Designing a minibinder against an Rrf2 family transcriptional regulator

How does a protein grip a surface that offers so few side chains to hold? The site on this target, an Rrf2 family transcriptional regulator, is a helical face rich in alanine, bordered by charged and polar residues. All structures and binding effects described here are computed, not measured.

The target sequence is: MKLSGGVEWALHCCVVLTAASRPVPAARLAELHDVSPSYLAKQMQALSRAGLVRSVQGKTGGYVLTRPAVEITLLDVVQAVDGPDPAFVCTEIRQRGPLATPPEKCTKACPIARAMGAAEAAWRASLAATTIADLVATVDDESGPDALPGVGAWLIEGLG

The starting binder, a helical protein of 64 residues, is: GELLEMFEKYKKYLTPEEIQAVRAVAKAMSPEKRERTLERISKRSSDPKEIAIAYVIAVADELQ

Predicted starting complex, target first:
Amino acid sequence: MKLSGGVEWALHCCVVLTAASRPVPAARLAELHDVSPSYLAKQMQALSRAGLVRSVQGKTGGYVLTRPAVEITLLDVVQAVDGPDPAFVCTEIRQRGPLATPPEKCTKACPIARAMGAAEAAWRASLAATTIADLVATVDDESGPDALPGVGAWLIEGLG
Amino acid sequence: GELLEMFEKYKKYLTPEEIQAVRAVAKAMSPEKRERTLERISKRSSDPKEIAIAYVIAVADELQ
Repeated sequence: MKLSGGVEWALHCCVVLTAASRPVPAARLAELHDVSPSYLAKQMQALSRAGLVRSVQGKTGGYVLTRPAVEITLLDVVQAVDGPDPAFVCTEIRQRGPLATPPEKCTKACPIARAMGAAEAAWRASLAATTIADLVATVDDESGPDALPGVGAWLIEGLG
Repeated sequence: GELLEMFEKYKKYLTPEEIQAVRAVAKAMSPEKRERTLERISKRSSDPKEIAIAYVIAVADELQ
């Protein structure tokens, strides 16, 4: 199960957006992370299509979260960026080749598919239980209560 | 109770292996975290498998 690099950037953006007191342009988010503005804009568009952020128009515009950080899960962000489809897809390999299992004996998903499905269900459950607010709380605990507010202030500095 | 009834309704969307794997994850969660996770998923998801996961989380201590 391999997540795209876009998920990492999207999660970081959601965390820092909690600390900003006004909308943040994608270019400013890209500057914070030293990443190309077009790449970051792609991730923000994915979050917007999933309804996790919205774009505010105008001179003081930019992105905001659409709901409180306690209502946004890591799974929400993964699905917004990488899509909701499972990482493992069974193609019934046991029914191929000279020693193939007869179809009439394949009444359940194969044991490999069942094991991989169980691992994915556990992974999804774990991500669904962790929120952006949980990440913010951990950052506050480990880096101090001024770290994220400082990032938030920097993000909106000079936006008028 | 009501949570077990909803689990019974949705368990068909998960294999027994998936149920046990999710249950194991849920046992590391606080009761408050389980309740909030169920509330978020049931409010926002239309995916029956995701809803099933939420109910396994909610009833994790009551399953054998």

Each step mutates the best design so far, called the reference, and is compared with it.

Binder R40 lies against target E71 and T73 and hydrogen-bonds to the A128 backbone. What's the predicted effect of R to L at position 40 on binding? Positive, and this becomes the reference. Leucine touches only E71, but binder R36 now meets target T131, bonds to the A129 backbone and replaces binder K33 in a salt bridge with target D134. The benefit may lie in this rearrangement.

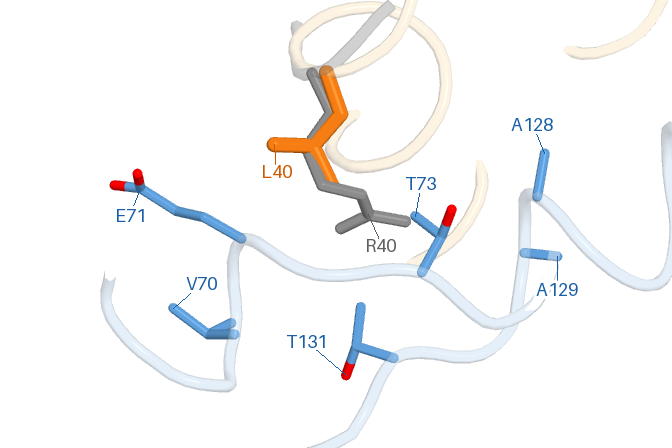
R (gray) to L (orange) at position 40, with target E71, T73 and A128 in blue. Throughout, dashed lines are the polar contacts of just the one model drawn; the text follows the consensus of the predictions, so the two can differ.

Binder I57 rests on target A125. True or false: I to M at position 57 strengthens predicted binding. True, it improves, and methionine is kept. It still meets A125, while binder T37 gains target A129 and binder V25 loses A125. These small shifts offer no clear explanation.

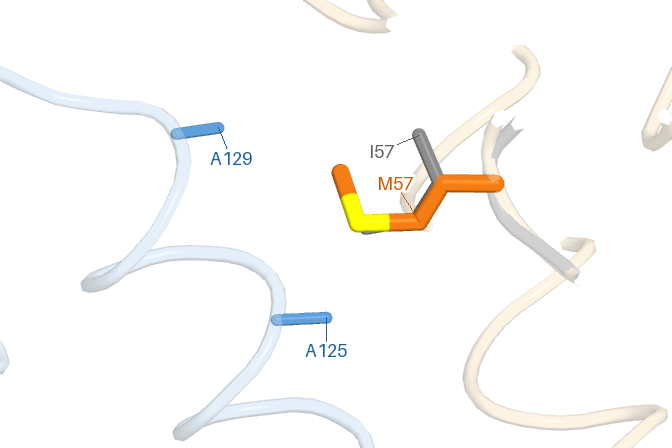
I to M at position 57, with target A125 and A129.

Binder E18 covers target G117, A118 and A121. Is E to M at position 18 deleterious to binding? Yes, it is predicted to be, so glutamate stays. Methionine retains G117 and A121 but loses A118, and removing the negative charge may also matter.

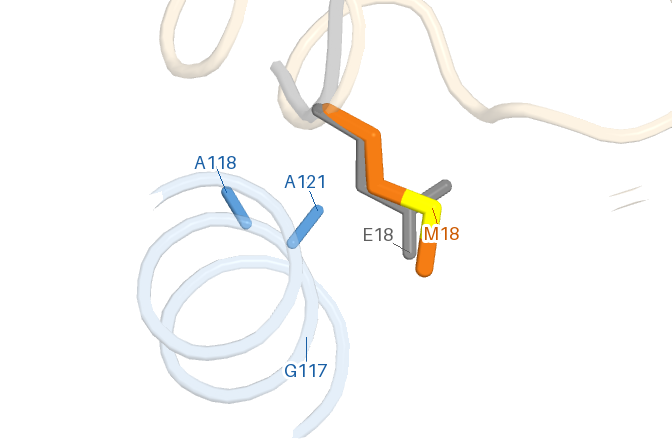
E to M at position 18, with target G117, A118 and A121.

With binder E18 still on that patch, assess whether E to F at position 18 damages binding. It does; predicted binding suffers greatly, and the mutation is dropped. No reliable bound arrangement emerges, perhaps because a rigid ring cannot fit so close to the target helix.

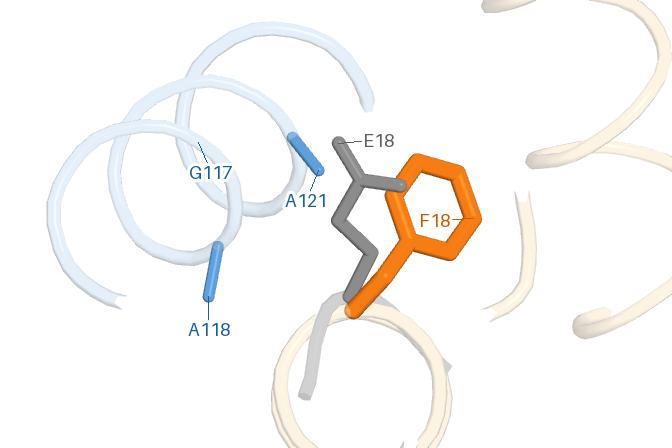
E to F at position 18, with target G117, A118 and A121.

Binder K33 touches target A129, and binder T37 touches A128 and A129. What's the combined effect of K to V at position 33 and T to R at position 37? Strongly negative in the prediction, so neither is kept. The binder cannot be placed with confidence, and the blame cannot be assigned to either mutation alone.

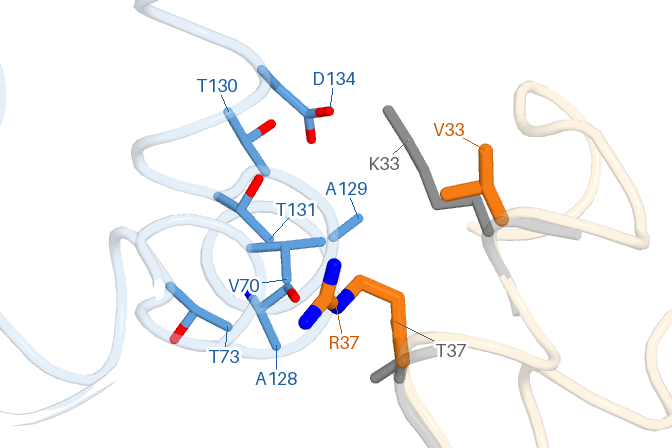
K to V at position 33 and T to R at position 37, with target A128, A129 and D134.

Binder I53 sits over target A121 and A125. True or false: I to R at position 53 strengthens binding. False; modelled binding gets weaker, and isoleucine stays. Arginine keeps A121 but trades A125 for target R124, and binder E50 ends up near the like-charged target D76. A nonpolar side chain probably suits these alanine methyl groups better.

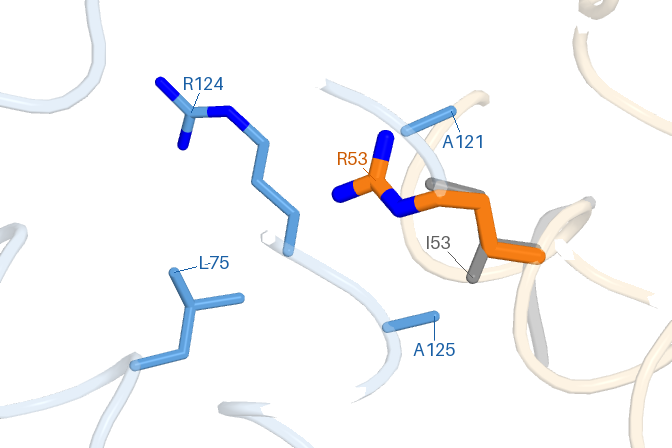
I to R at position 53, with target A121, R124 and A125.

Binder V22 contacts target A121 and A125, while binder R36 bonds to the target's A129 backbone and pairs with D134. Is V to K at position 22, with R to L at position 36, deleterious? Yes, severely so by prediction, and both are discarded. No convincing complex forms. Burying a lysine or losing the arginine's polar bonds could each be responsible.

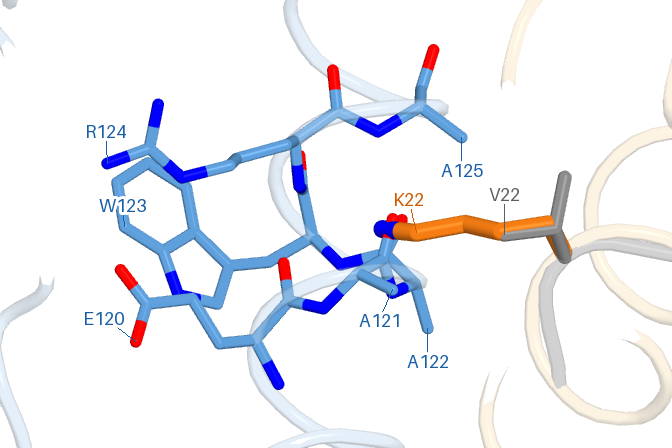
V to K at position 22, overlaid on the earlier design's pose, with target A121 and A125.

Binder R44 bonds to the backbone of target E71 and pairs with D76, but lies near the positive R67. Assess whether R to Y at position 44 damages binding. It doesn't; predicted binding improves, giving a new reference. Tyrosine lies against R67 and E71 and hydrogen-bonds to E71, which also gains a salt bridge from binder K43. Relief of charge repulsion plausibly contributes.

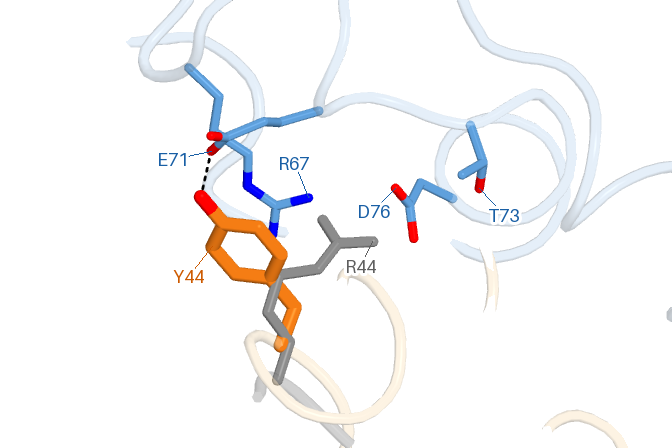
R to Y at position 44, with target R67, E71 and D76.

In this reference, binder E18 touches target G117 and A121. What's the expected effect of E to Q at position 18 on binding? Negative, by a wide margin, so glutamate remains. Glutamine keeps those contacts and even adds a hydrogen bond to the G117 backbone, so contacts do not explain the loss. The similar shapes of the two residues suggest that charge matters.

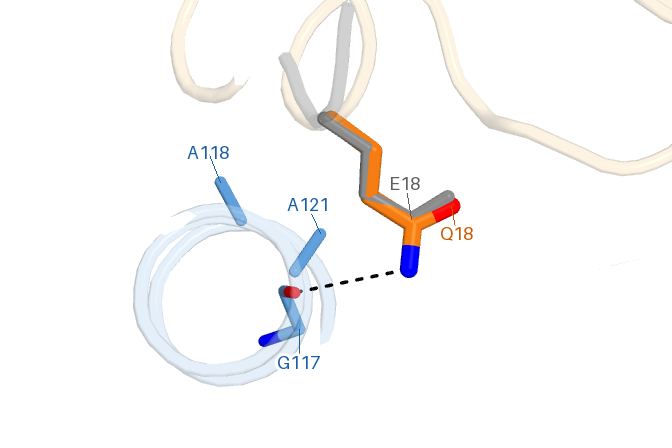
E to Q at position 18, with target G117, A118 and A121.

Binder L40 leans on target E71. True or false: reverting L to R at position 40 strengthens binding. False; computed binding weakens, and leucine stays. Arginine reaches target E71, T73, T131 and the A128 backbone, but binder R36 loses its bonds to target A129 and D134. As the first step hinted, the two arginines seem to compete.

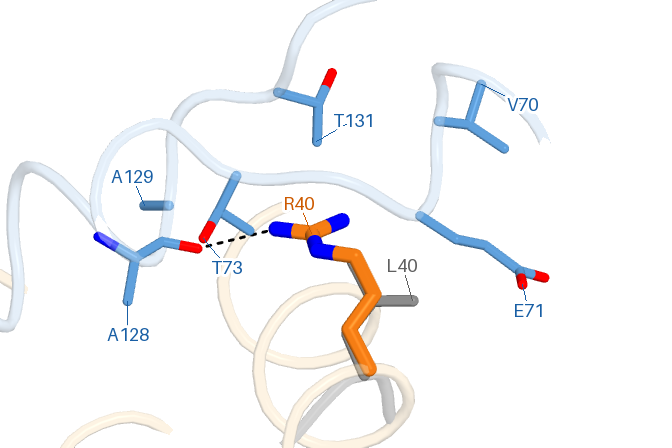
L to R at position 40, with target E71, T73, A128 and T131.

Binder A21 meets target A118. Is A to V at position 21 deleterious to binding? Yes, the predicted loss is large, and alanine is retained. Valine touches target A122 as well as A118, but its branched side chain may prop the helices apart.

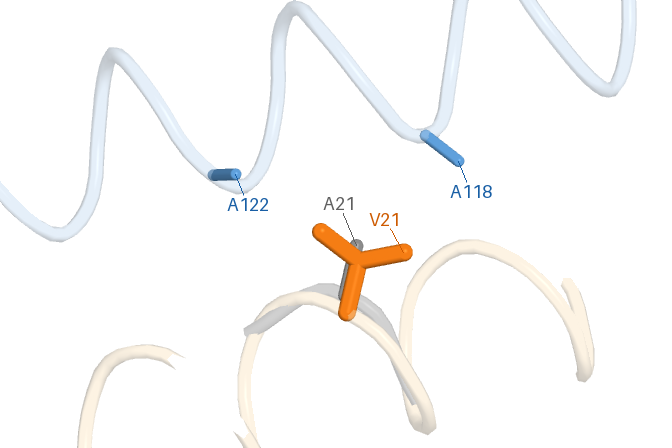
A to V at position 21, with target A118 and A122.

Starting again from binder A21 against target A118, assess whether A to L at position 21 damages binding. It does; modelled binding suffers badly, and the reference stands. The binder finds no dependable placement, consistent with a gap too narrow for larger side chains.

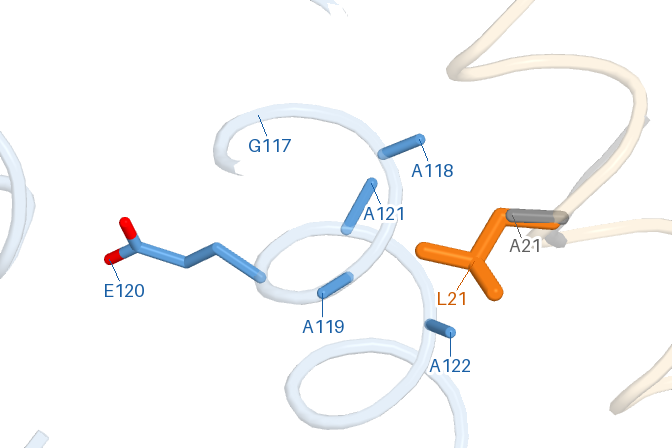
A to L at position 21, overlaid on the earlier design's pose, with target A118 and A122.

Binder L40 still contacts target E71. What's the predicted effect of L to I at position 40? Neutral, so leucine remains. Isoleucine keeps E71 and adds target T73, suggesting that either aliphatic shape serves here.

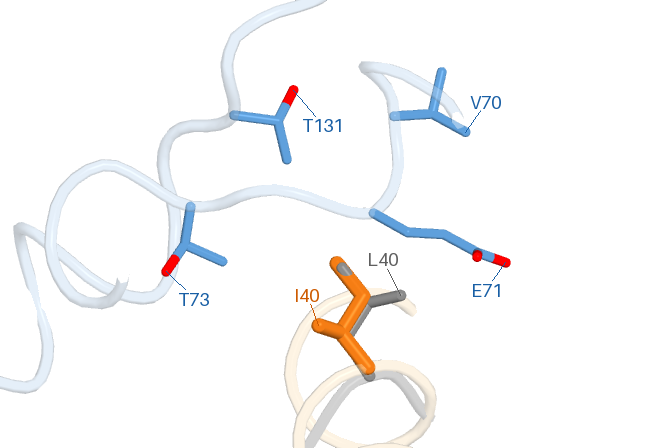
L to I at position 40, with target E71 and T73.

Binder M57 rests on target A125. True or false: reverting M to I at position 57 strengthens binding. False; predicted binding is essentially unchanged, and methionine stays. Isoleucine only grazes A125, but binder V25 regains that contact and may compensate. Methionine's earlier advantage is not evident in this background.

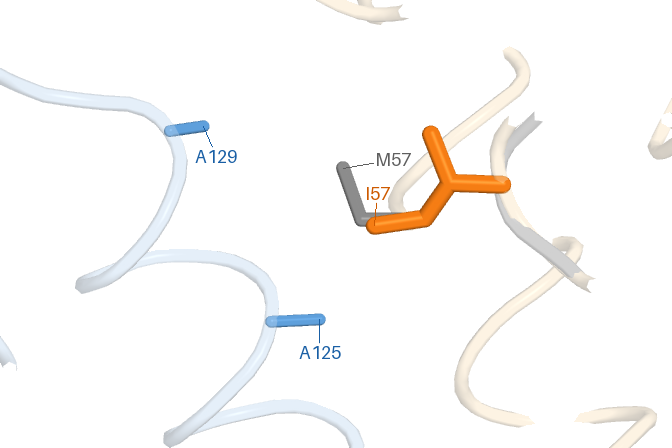
M to I at position 57, with target A125 and A129.

Given the same contact between binder M57 and target A125, is M to T at position 57 deleterious? Yes, by prediction, and it is rejected. Threonine makes no lasting target contact, and although binder V25 regains A125, binder T37 loses target A128. Threonine is probably too small or too polar.

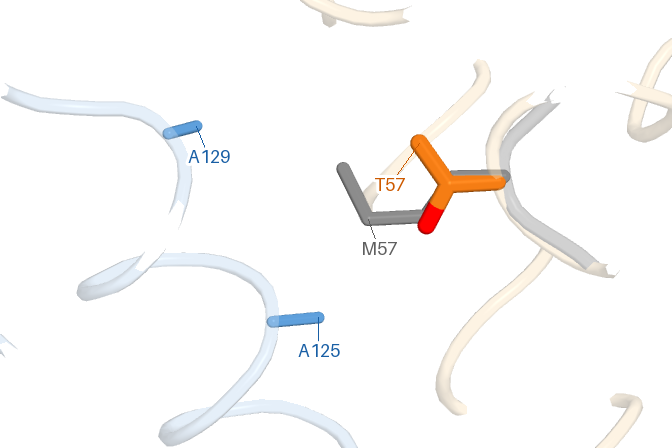
M to T at position 57, with target A125 and A129.

Binder E39 has no persistent target contact, while binder E50 hydrogen-bonds to target Q79. Assess whether E to R at position 39, with E to L at position 50, damages binding. It doesn't; computed binding improves, and both enter the reference. R39 likewise has no steady partner, whereas L50 settles against target L75. That hydrophobic contact is a plausible cause, but the pair also makes the binder more positive, and neither mutation is tested alone.

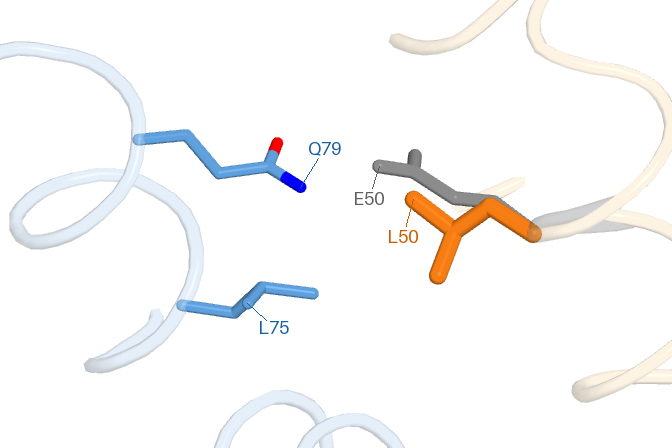
E to L at position 50, with target L75 and Q79.

Binder A21 touches target A118, and binder Y44 lies on target R67 and E71, hydrogen-bonding to the latter. What's the predicted effect of A to P at position 21 with Y to F at position 44? Negative, so neither is adopted. Proline only brushes target A118 and A122, phenylalanine keeps the packing without the hydrogen bond, and target A125 exchanges binder V22 for V25. A distorted helix, the missing hydroxyl or both could account for this.

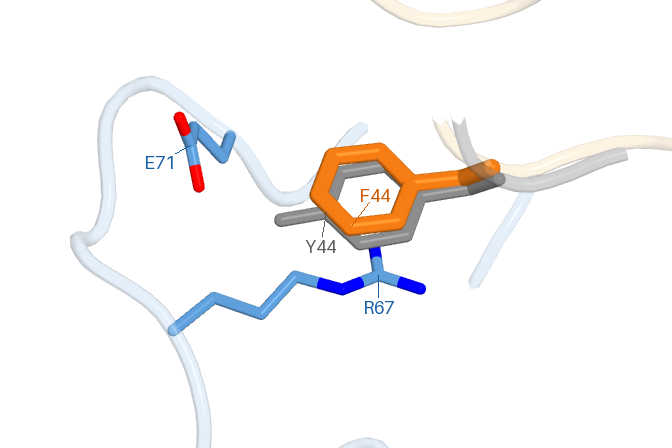
Y to F at position 44, with target R67 and E71.

Binder V22 nestles against target A121 and A125. True or false: V to W at position 22 strengthens binding. False; predicted binding gets much weaker, and valine stays. No trustworthy complex emerges, probably because tryptophan is too bulky to fit between the helices.

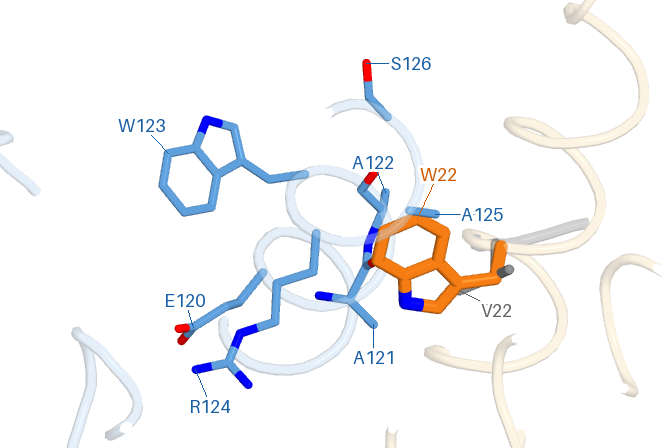
V to W at position 22, overlaid on the earlier design's pose, with target A121 and A125.

The best design overall carries the new residues R39, L40, Y44, L50 and M57. It has a confidently modelled interface and is predicted to bind far better than the starting binder.

Its sequence is: GELLEMFEKYKKYLTPEEIQAVRAVAKAMSPEKRERTLRLISKYSSDPKLIAIAYVMAVADELQ

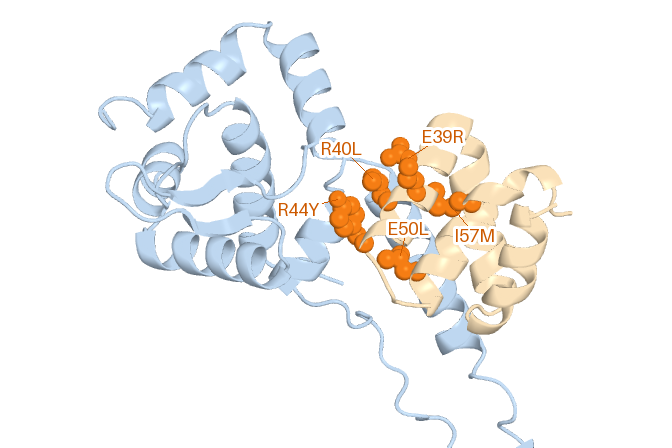
The final complex, with the target pale blue, the binder pale orange and side chains that differ from the start as orange spheres.

What does this target want from a binder? Along its alanine-rich helix, the predictions favor a close nonpolar fit: a tiny alanine at binder position 21, a compact valine at 22, isoleucine at 53, and methionine or isoleucine at 57. Glutamate is preferred at binder position 18, next to the E17 that pairs with target R114.

Around that core, they favor leucine or isoleucine at binder position 40, with binder R36 free to reach target A129 and D134, and tyrosine at 44 against target R67 and E71. Binder L50 on target L75 is favored in combination with binder R39. The predictions argue against extra bulk at binder positions 21 and 22, loss of the charge at 18, arginine at 40, 44 or 53, and a small polar side chain at 57.